# Changing a minibinder against a putative cysteine synthase

The binder covers a surface of helices and neighbouring loops on a putative cysteine synthase from Sinorhizobium fredii. This surface mixes nonpolar patches with charged side chains and exposed backbone.

Target: MLHTTVTQLIGQTPVMSIDVPGRNATLVLKIEKNNPGGSMKDRMARSMVIAALQDGRLPPGGTIVESSSGNTGTGLALAALEFGLRFIAVVDHHAAPDKIRMMRALGAEIRYVEGDFREDEVAVVERQRLAAQLGAQLPGALFMNQSDNPANPEGYTGLVDELVAQLPDGIDAFVGCVGTGGSMTGISQRLKRNNPAVRTIAVEPAGSIVFGKPGHPYYQSGTGTPAGDEVGKVLDYGCIDEGVQVTDTQAFETARYIARRKGLLVGGSTGGAIYKALEFIGAGKLTGTVVTTVADGGEKYLGTIFDEEWMAKRRLLDPAIAAQLDGWLFGKARAA

Starting minibinder, 116 residues: SPEELFRQAYKYFLMGRFEEALKRLEEVVKENPDHPRALYNIALVHFWQGNTEKSIETFERAIEVDPSNVLYWAWLAFLLYRTGRPEEARKVLEEGLQRFPESERLKELLERLKKE

The predicted pose of the binder on its target:
Amino acid sequence: MLHTTVTQLIGQTPVMSIDVPGRNATLVLKIEKNNPGGSMKDRMARSMVIAALQDGRLPPGGTIVESSSGNTGTGLALAALEFGLRFIAVVDHHAAPDKIRMMRALGAEIRYVEGDFREDEVAVVERQRLAAQLGAQLPGALFMNQSDNPANPEGYTGLVDELVAQLPDGIDAFVGCVGTGGSMTGISQRLKRNNPAVRTIAVEPAGSIVFGKPGHPYYQSGTGTPAGDEVGKVLDYGCIDEGVQVTDTQAFETARYIARRKGLLVGGSTGGAIYKALEFIGAGKLTGTVVTTVADGGEKYLGTIFDEEWMAKRRLLDPAIAAQLDGWLFGKARAA
Amino acid sequence: SPEELFRQAYKYFLMGRFEEALKRLEEVVKENPDHPRALYNIALVHFWQGNTEKSIETFERAIEVDPSNVLYWAWLAFLLYRTGRPEEARKVLEEGLQRFPESERLKELLERLKKE
Repeated sequence: MLHTTVTQLIGQTPVMSIDVPGRNATLVLKIEKNNPGGSMKDRMARSMVIAALQDGRLPPGGTIVESSSGNTGTGLALAALEFGLRFIAVVDHHAAPDKIRMMRALGAEIRYVEGDFREDEVAVVERQRLAAQLGAQLPGALFMNQSDNPANPEGYTGLVDELVAQLPDGIDAFVGCVGTGGSMTGISQRLKRNNPAVRTIAVEPAGSIVFGKPGHPYYQSGTGTPAGDEVGKVLDYGCIDEGVQVTDTQAFETARYIARRKGLLVGGSTGGAIYKALEFIGAGKLTGTVVTTVADGGEKYLGTIFDEEWMAKRRLLDPAIAAQLDGWLFGKARAA
Repeated sequence: SPEELFRQAYKYFLMGRFEEALKRLEEVVKENPDHPRALYNIALVHFWQGNTEKSIETFERAIEVDPSNVLYWAWLAFLLYRTGRPEEARKVLEEGLQRFPESERLKELLERLKKE
């Protein structure tokens, strides 16, 4: 199809399979890094902006505001450019430089918070406070508020419709990352509406508080809820069958493994989801068609996950992870 | 029902499936040709698809049907300005401001046009 606008290029992303025949399973990767902004967040960003324009909360030529130093910010910058809006991204000094450059290239205005850079939790609170303040005070401005915006999870219903069409034999499980809860909720609710028996597994970083575990620092970006922050109000725990944690080492070594073995550069949260999907498959807890998303590309992490020195300095390298993954992918299943 | 058709169109909007959204909205207009919410959303779909002249015509129709909604005036002026028709945009904003003298959005748009 010949598209005339960039937001029309969002979605209709391909799937790629990794067969695990010794375990009676196929891992299916939904390639959301192929969206024009480079991540699945393009879907929810478009959804939130369209909803606000449609219901009149956001006038034409208005200003959208969001607390994001990552993929949501890039998606909103893209949507703002497309729909003729200004976008103010509220960030802190922990933001990845390449993600800031992407937002600026798309015309975003960057606003840095003042604060103690030693306390990442305090910076999150200050970012959200400033974003809410700007949305309330600037004429024609609106804070998108992704964590409490129902258009966030609604933006992912099209992803599920694509999956159902791409996988006509059915979907037995979905393993997804949980940050605000938007994608996990939107995907899981729609999958369960189609088939109530589908298993839904939410993956958070070790140190994230989404499922009630003690908080501690972690390096995974774009996923989890750190200590001191609130779990996104959009998250529907009722559509999640199991919440699990993945360590930074497990996530990042898996991303490196997939790059070397499949030629697919995935982000850290994708590495975590793949690790847990393969762990459940390897343990015989999941069979059939198991779906996860490639939420963003590894190209954004060349200076971190794919930099040996960066990984070594943080003691994140563990060659045992590749051996585990080999065992799950190529080993024989235990007797059921 | 018109509410069900709007809900379906809304979900298609959020997915970016504008042709399917448009089909649902056109069913509403078939039953009620002067439905202002349907006309508004049809005009938005045409804008997002790049069908700018059709979008302008549909916003003009929405204003005819419901001149009390300041958003229709703001959208029409914005589209006229963006498509190189600034004198027409200015006239729409001036007429809109007679109806909505306190509208900060219409005032802001008019000030942007004056700087051009």

All structures and binding outcomes here are computed predictions, not measurements. Each mutant is made from and compared with the baseline, the best design so far. Changes always refer to the binder.

## F13L and A74G

Binder F13 rests against target Q54, and binder A74 against target P60. How does predicted binding shift, if at all, when both shrink?

Result: It shifts upward, and this mutant becomes the baseline. L13 only grazes target I50 and Q54, G74 grazes target P60, and binder K11 gains a salt bridge to target E154. Smaller side chains may let the surfaces settle together, but neither change is isolated.

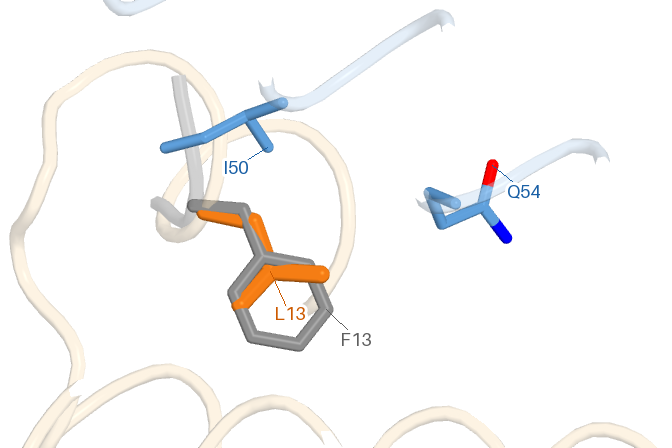
F13L near target I50 and Q54, with the old side chain gray, the new orange and target residues blue. Only one of the repeated predictions is pictured each time, with dashes for its possible hydrogen bonds; only those that persist from model to model count as bonds in the text.

## G74A and R112L

Binder G74 and R112 lightly touch target loop residues P60 and G61, respectively. Is this mutant predicted to be affinity-enhancing, affinity-reducing or neutral?

Result: Neutral, so the baseline stays. A74 meets target P60, while L112 has no lasting contact. Gains may be offset by losses, including the hydrogen bond from binder N41 to target Q54.

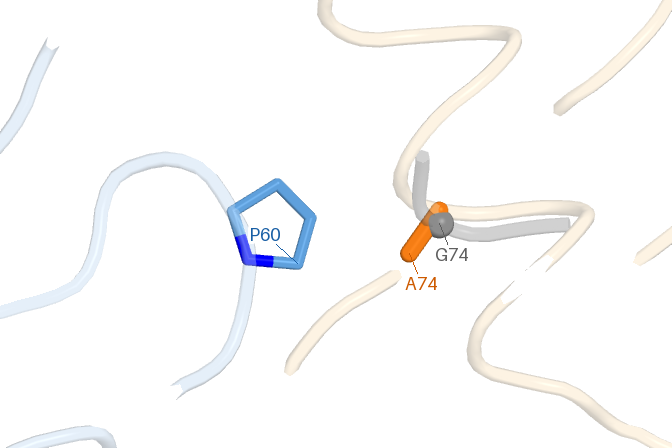
G74A beside target P60.

## G74A and F78Y

Binder G74 grazes target P60, while binder F78 covers target P60, G61 and G84. What do these changes do to the modelled strength of the complex?

Result: Nothing notable, and neither is kept. A74 and Y78 both lean on target P60, but the ring loses its other partners, perhaps to accommodate its new hydroxyl.

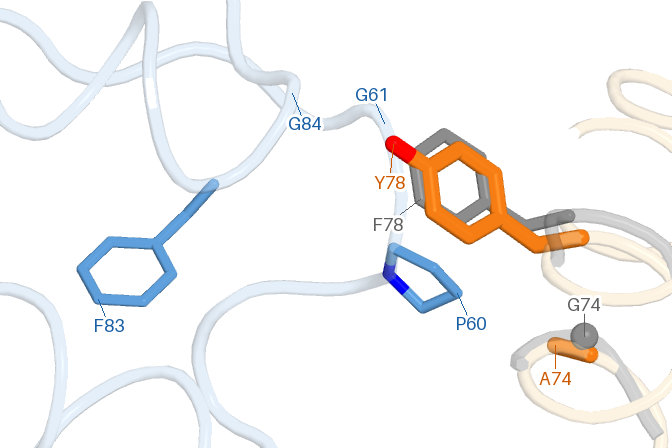
F78Y and G74A with target P60, G61, F83 and G84.

## L71F and G74A

Binder L71 skims target G56 and P60, and binder G74 skims the same proline. Are these changes deleterious to predicted binding?

Result: No, together they are neutral, and the baseline stands. F71 lies against target G56 and P59, and A74 against target P60. Binder Y40 loses its packing with target Q54, possibly cancelling the gain.

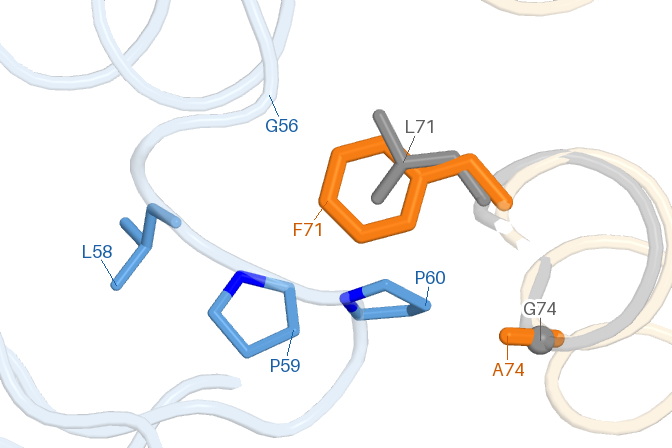
L71F and G74A with target G56, L58, P59 and P60.

## G74A and R112Y

Binder G74 and R112 just reach target P60 and G61, respectively. What is the computed binding outcome with alanine and tyrosine there?

Result: Unchanged binding, and the baseline stays. A74 again meets target P60, but Y112 finds no steady partner, suggesting that the loop offers a ring little to rest on here.

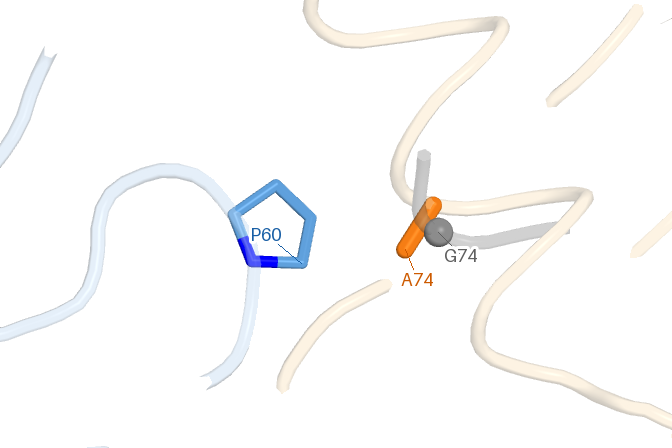
G74A next to target P60.

## R7E and G74A

Binder R7, in the first helix, has no steady target contact, and binder G74 grazes target P60. How do these changes alter predicted recognition of the target?

Result: Recognition improves slightly, and both enter the baseline. A74 regains its packing against target P60, E7 has no partner, and binder K11 loses its bridge to target E154. These contacts do not explain the gain.

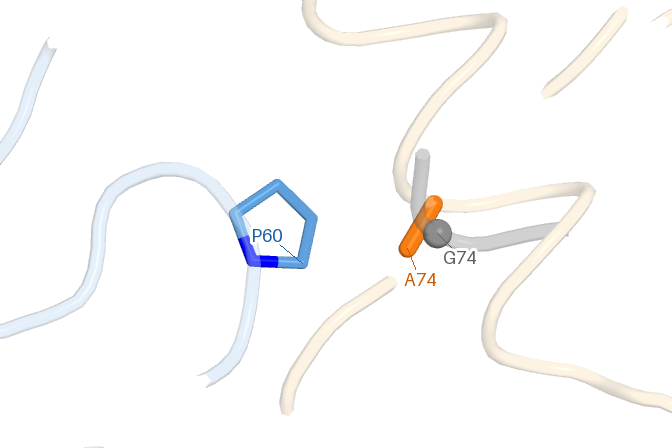
G74A and target P60.

## E7R and R82K

Binder E7 makes no lasting contact, while binder R82 brushes target E82 and G84. Does predicted binding shift with this mutant?

Result: It does not shift appreciably, so neither change is kept. Neither R7 nor the shorter K82 holds the target, suggesting that the light contact at position 82 contributes little.

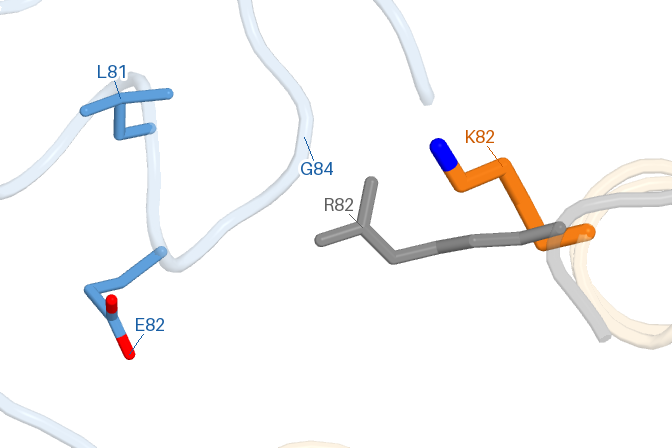
R82K near target L81, E82 and G84.

## E7R and L71V

Binder E7 has no target partner, and binder L71 skims target G56, P59 and P60. How should this mutant's predicted affinity be classified?

Result: Slightly reduced, and the baseline stays. Neither new residue makes steady contact. Valine may be too short to reach the loop, although its effect is not isolated.

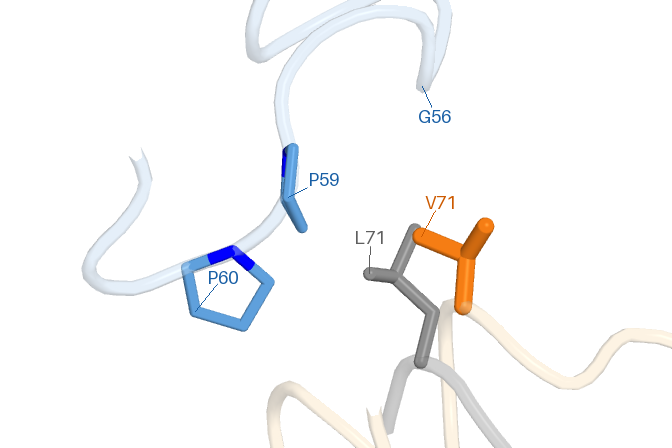
L71V with target G56, P59 and P60.

## E7R and R82Y

Binder E7 lacks a steady contact, and binder R82 just reaches target E82 and G84. What does this pair of changes do to the complex's expected strength?

Result: Nothing notable, so the baseline holds. R7 remains unengaged and Y82 only brushes target G84, consistent with a tolerant position at the rim.

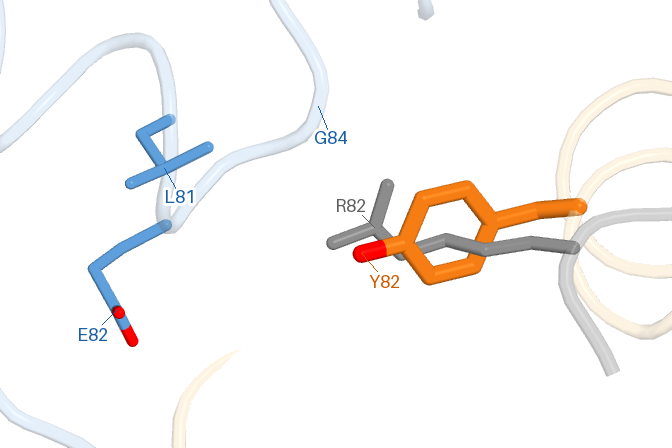
R82Y near target L81, E82 and G84.

## L71W

Binder L71, in the fifth helix, lightly touches target G56, P59 and P60. Is tryptophan here deleterious to predicted binding?

Result: Yes, deleterious, and leucine stays. W71 presses on target P59 and P60, and polar contacts appear elsewhere, but binder Y40 loses its packing with target Q54. That loss also accompanies the tolerated phenylalanine, so tryptophan's greater bulk is the likelier cause. More contact need not mean a better fit.

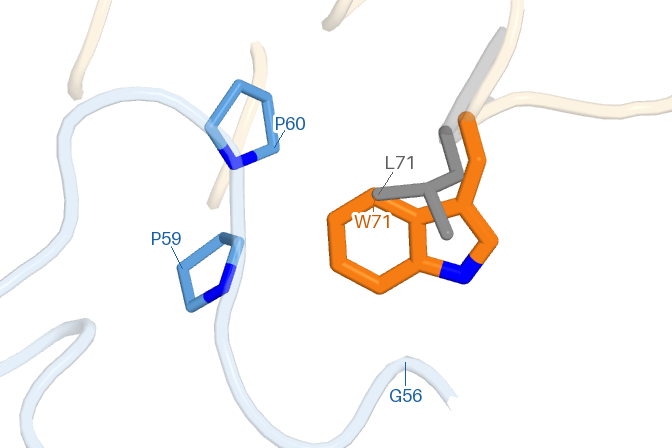
L71W with target G56, P59 and P60.

## E7R and Q49L

Binder E7 has no steady partner, and binder Q49 grazes target T4 and Q8. How is the modelled binding outcome best described?

Result: Unchanged binding, and neither change is carried forward. R7 stays free and L49 grazes the same target residues, probably burying too little surface to benefit from being nonpolar.

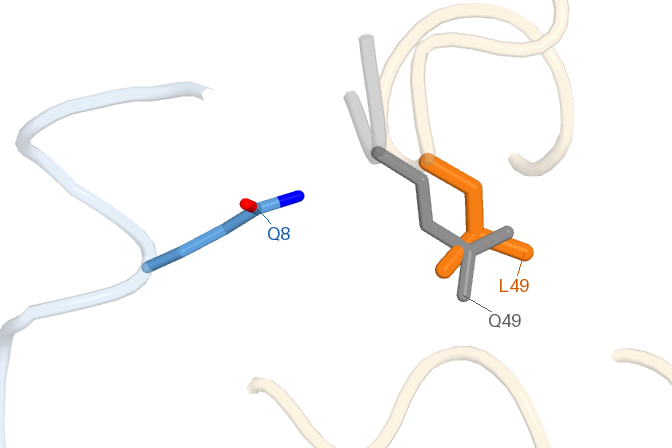
Q49L beside target Q8.

## E7R and R17K

Binder E7 is unengaged, while binder R17, in a loop, forms a salt bridge with target D161. How does this mutant alter predicted recognition?

Result: Recognition improves slightly, and both changes join the baseline. K17, also positive, keeps the bridge, and R7 has no partner. Binder R82 gains a hydrogen bond to the backbone of target E82, which may help, but neither change can take the credit alone.

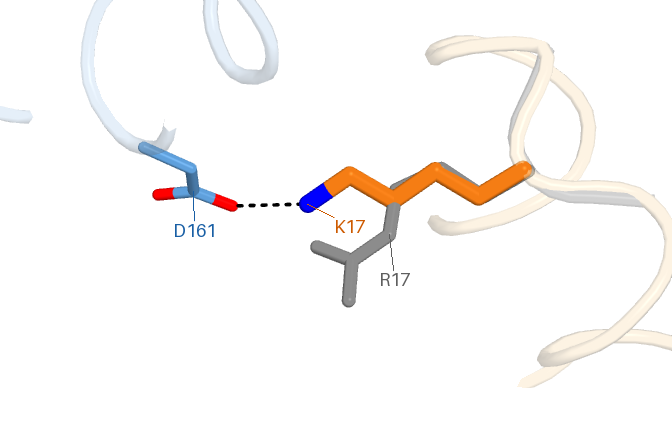
R17K beside target D161.

## R7K and K17R

Binder R7 makes no steady contact, and binder K17 pairs with target D161. How does computed binding shift when they trade side chains?

Result: It stays about level, and the baseline remains. K7 is free and R17 keeps the bridge, suggesting that either positive residue can serve.

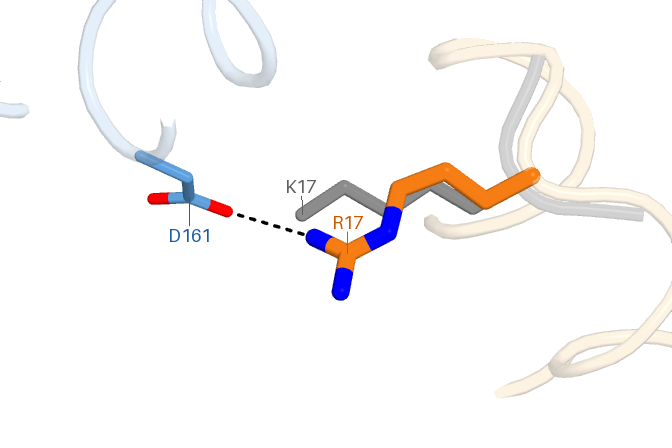
K17R beside target D161.

## K17R, R61E and R90E

Binder K17 pairs with target D161, while binder R61 and R90 have no lasting target contact. Is this mutant expected to enhance affinity, reduce it or be neutral?

Result: Neutral, and no change is kept. R17 holds the bridge and neither glutamate engages the target, which probably explains why the charge reversals are tolerated.

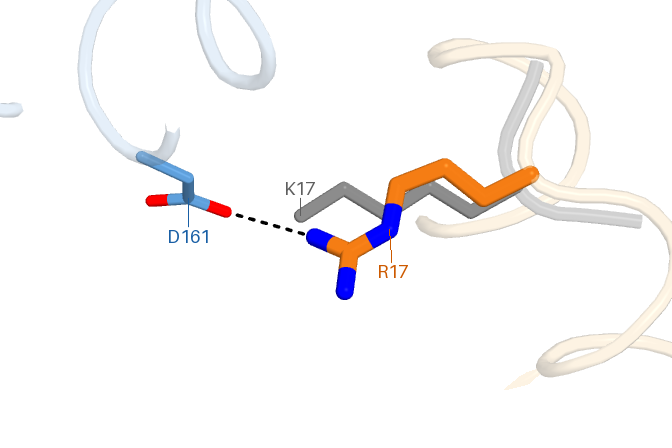
K17R and target D161.

## K17R and W75Y

Binder K17 bridges to target D161, and binder W75 spans target L53 and P60. What do these changes do to the predicted strength of the complex?

Result: They weaken it, so the baseline stands. Y75 keeps target P60 but loses target L53, R17 makes no bridge, and binder N41 loses its bond to target Q54. Arginine keeps the bridge in other mutants, so the smaller ring may be unsettling the interface, though it is not tested alone.

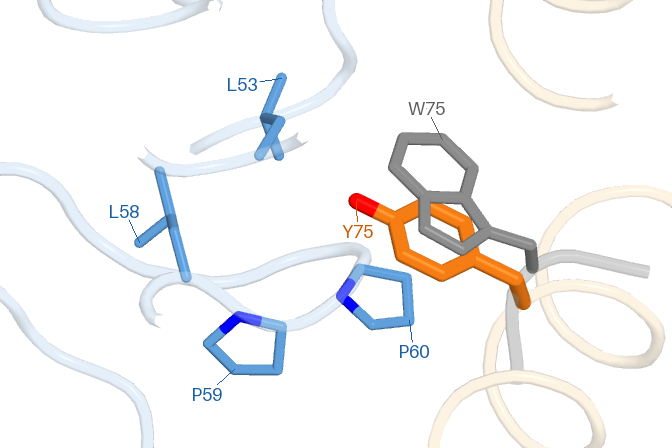
W75Y with target L53, L58, P59 and P60.

## K17R and R112Q

Binder K17 pairs with target D161, and binder R112 hydrogen-bonds to the backbone of target G61. Is this mutant deleterious to modelled binding?

Result: No, it is neutral, and the baseline stays. R17 retains the bridge, while Q112 loses contact. As with leucine and tyrosine, the outcome suggests that arginine at 112 is dispensable.

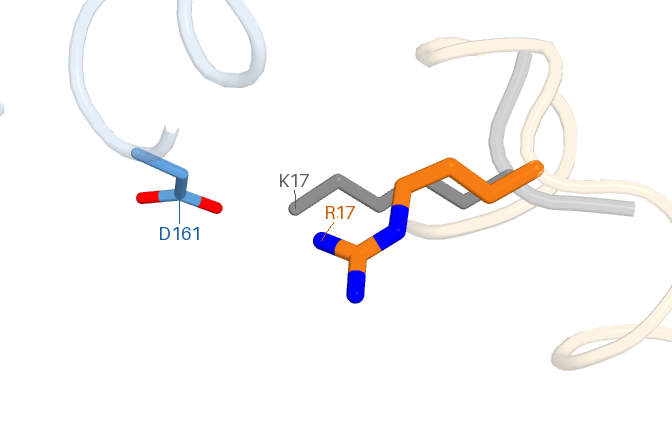
K17R next to target D161.

## K17R and Y40W

Binder K17 pairs with target D161, and binder Y40, in the third helix, hydrogen-bonds to the backbone of target L53 and Q54. What is the predicted binding outcome?

Result: Slightly improved binding, and both changes are kept. R17 holds the bridge, while W40 bonds to the backbone of target Q54 and also lies against that residue. The broader ring may help by combining packing with a hydrogen bond donor, though its effect is not isolated.

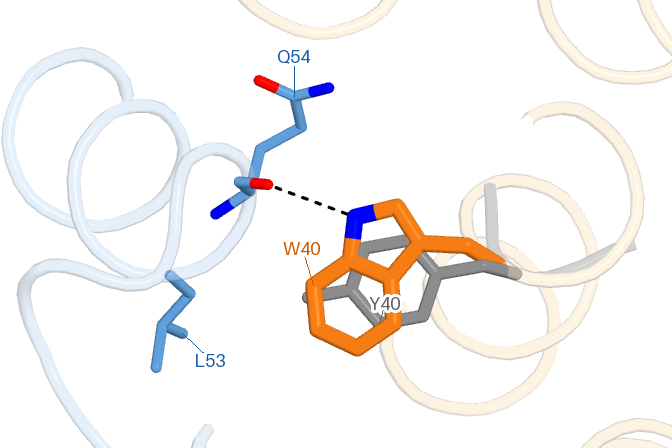
Y40W with target L53 and Q54.

## What this target wants from a binder

The best design overall is predicted to bind far better than the start. It differs only by F13L and Y40W, since the changes at 7, 17 and 74 are all reversed.

Final design: SPEELFRQAYKYLLMGRFEEALKRLEEVVKENPDHPRALWNIALVHFWQGNTEKSIETFERAIEVDPSNVLYWAWLAFLLYRTGRPEEARKVLEEGLQRFPESERLKELLERLKKE

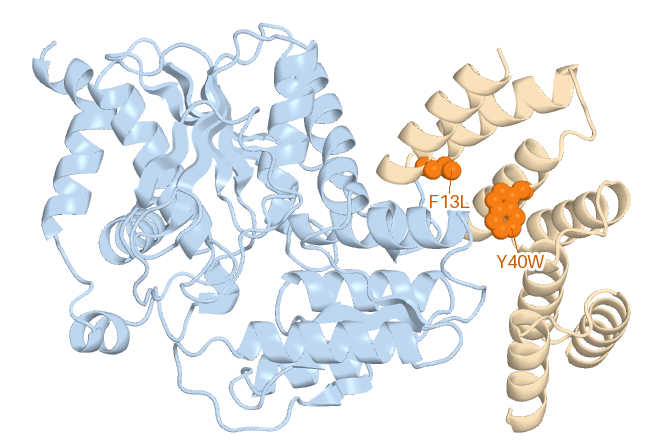
The final complex, with the target pale blue, the binder pale orange and side chains that differ from the start as orange spheres.

The predictions favor a nonpolar centre, with binder L14, F18, F47 and W48 covering the patch around target I50, L53 and F83. Binder Y10, W40 and N41 surround target Q54 with rings and hydrogen bonds, and leucine at binder position 13 is favored in combination with that tryptophan. Binder A74, W75 and F78 meet target P60 with one small side chain and two aromatic ones. Binder M15 covers target T157 and G158, and arginine or lysine at binder position 17 pairs with target D161.

Binder positions 7, 49, 61, 82, 90 and 112 appear tolerant of the changes tried. The predictions favor leucine or phenylalanine at 71 and argue against tryptophan there. Less certainly, because those mutants carry a second change, they also argue against valine at 71 and tyrosine at 75.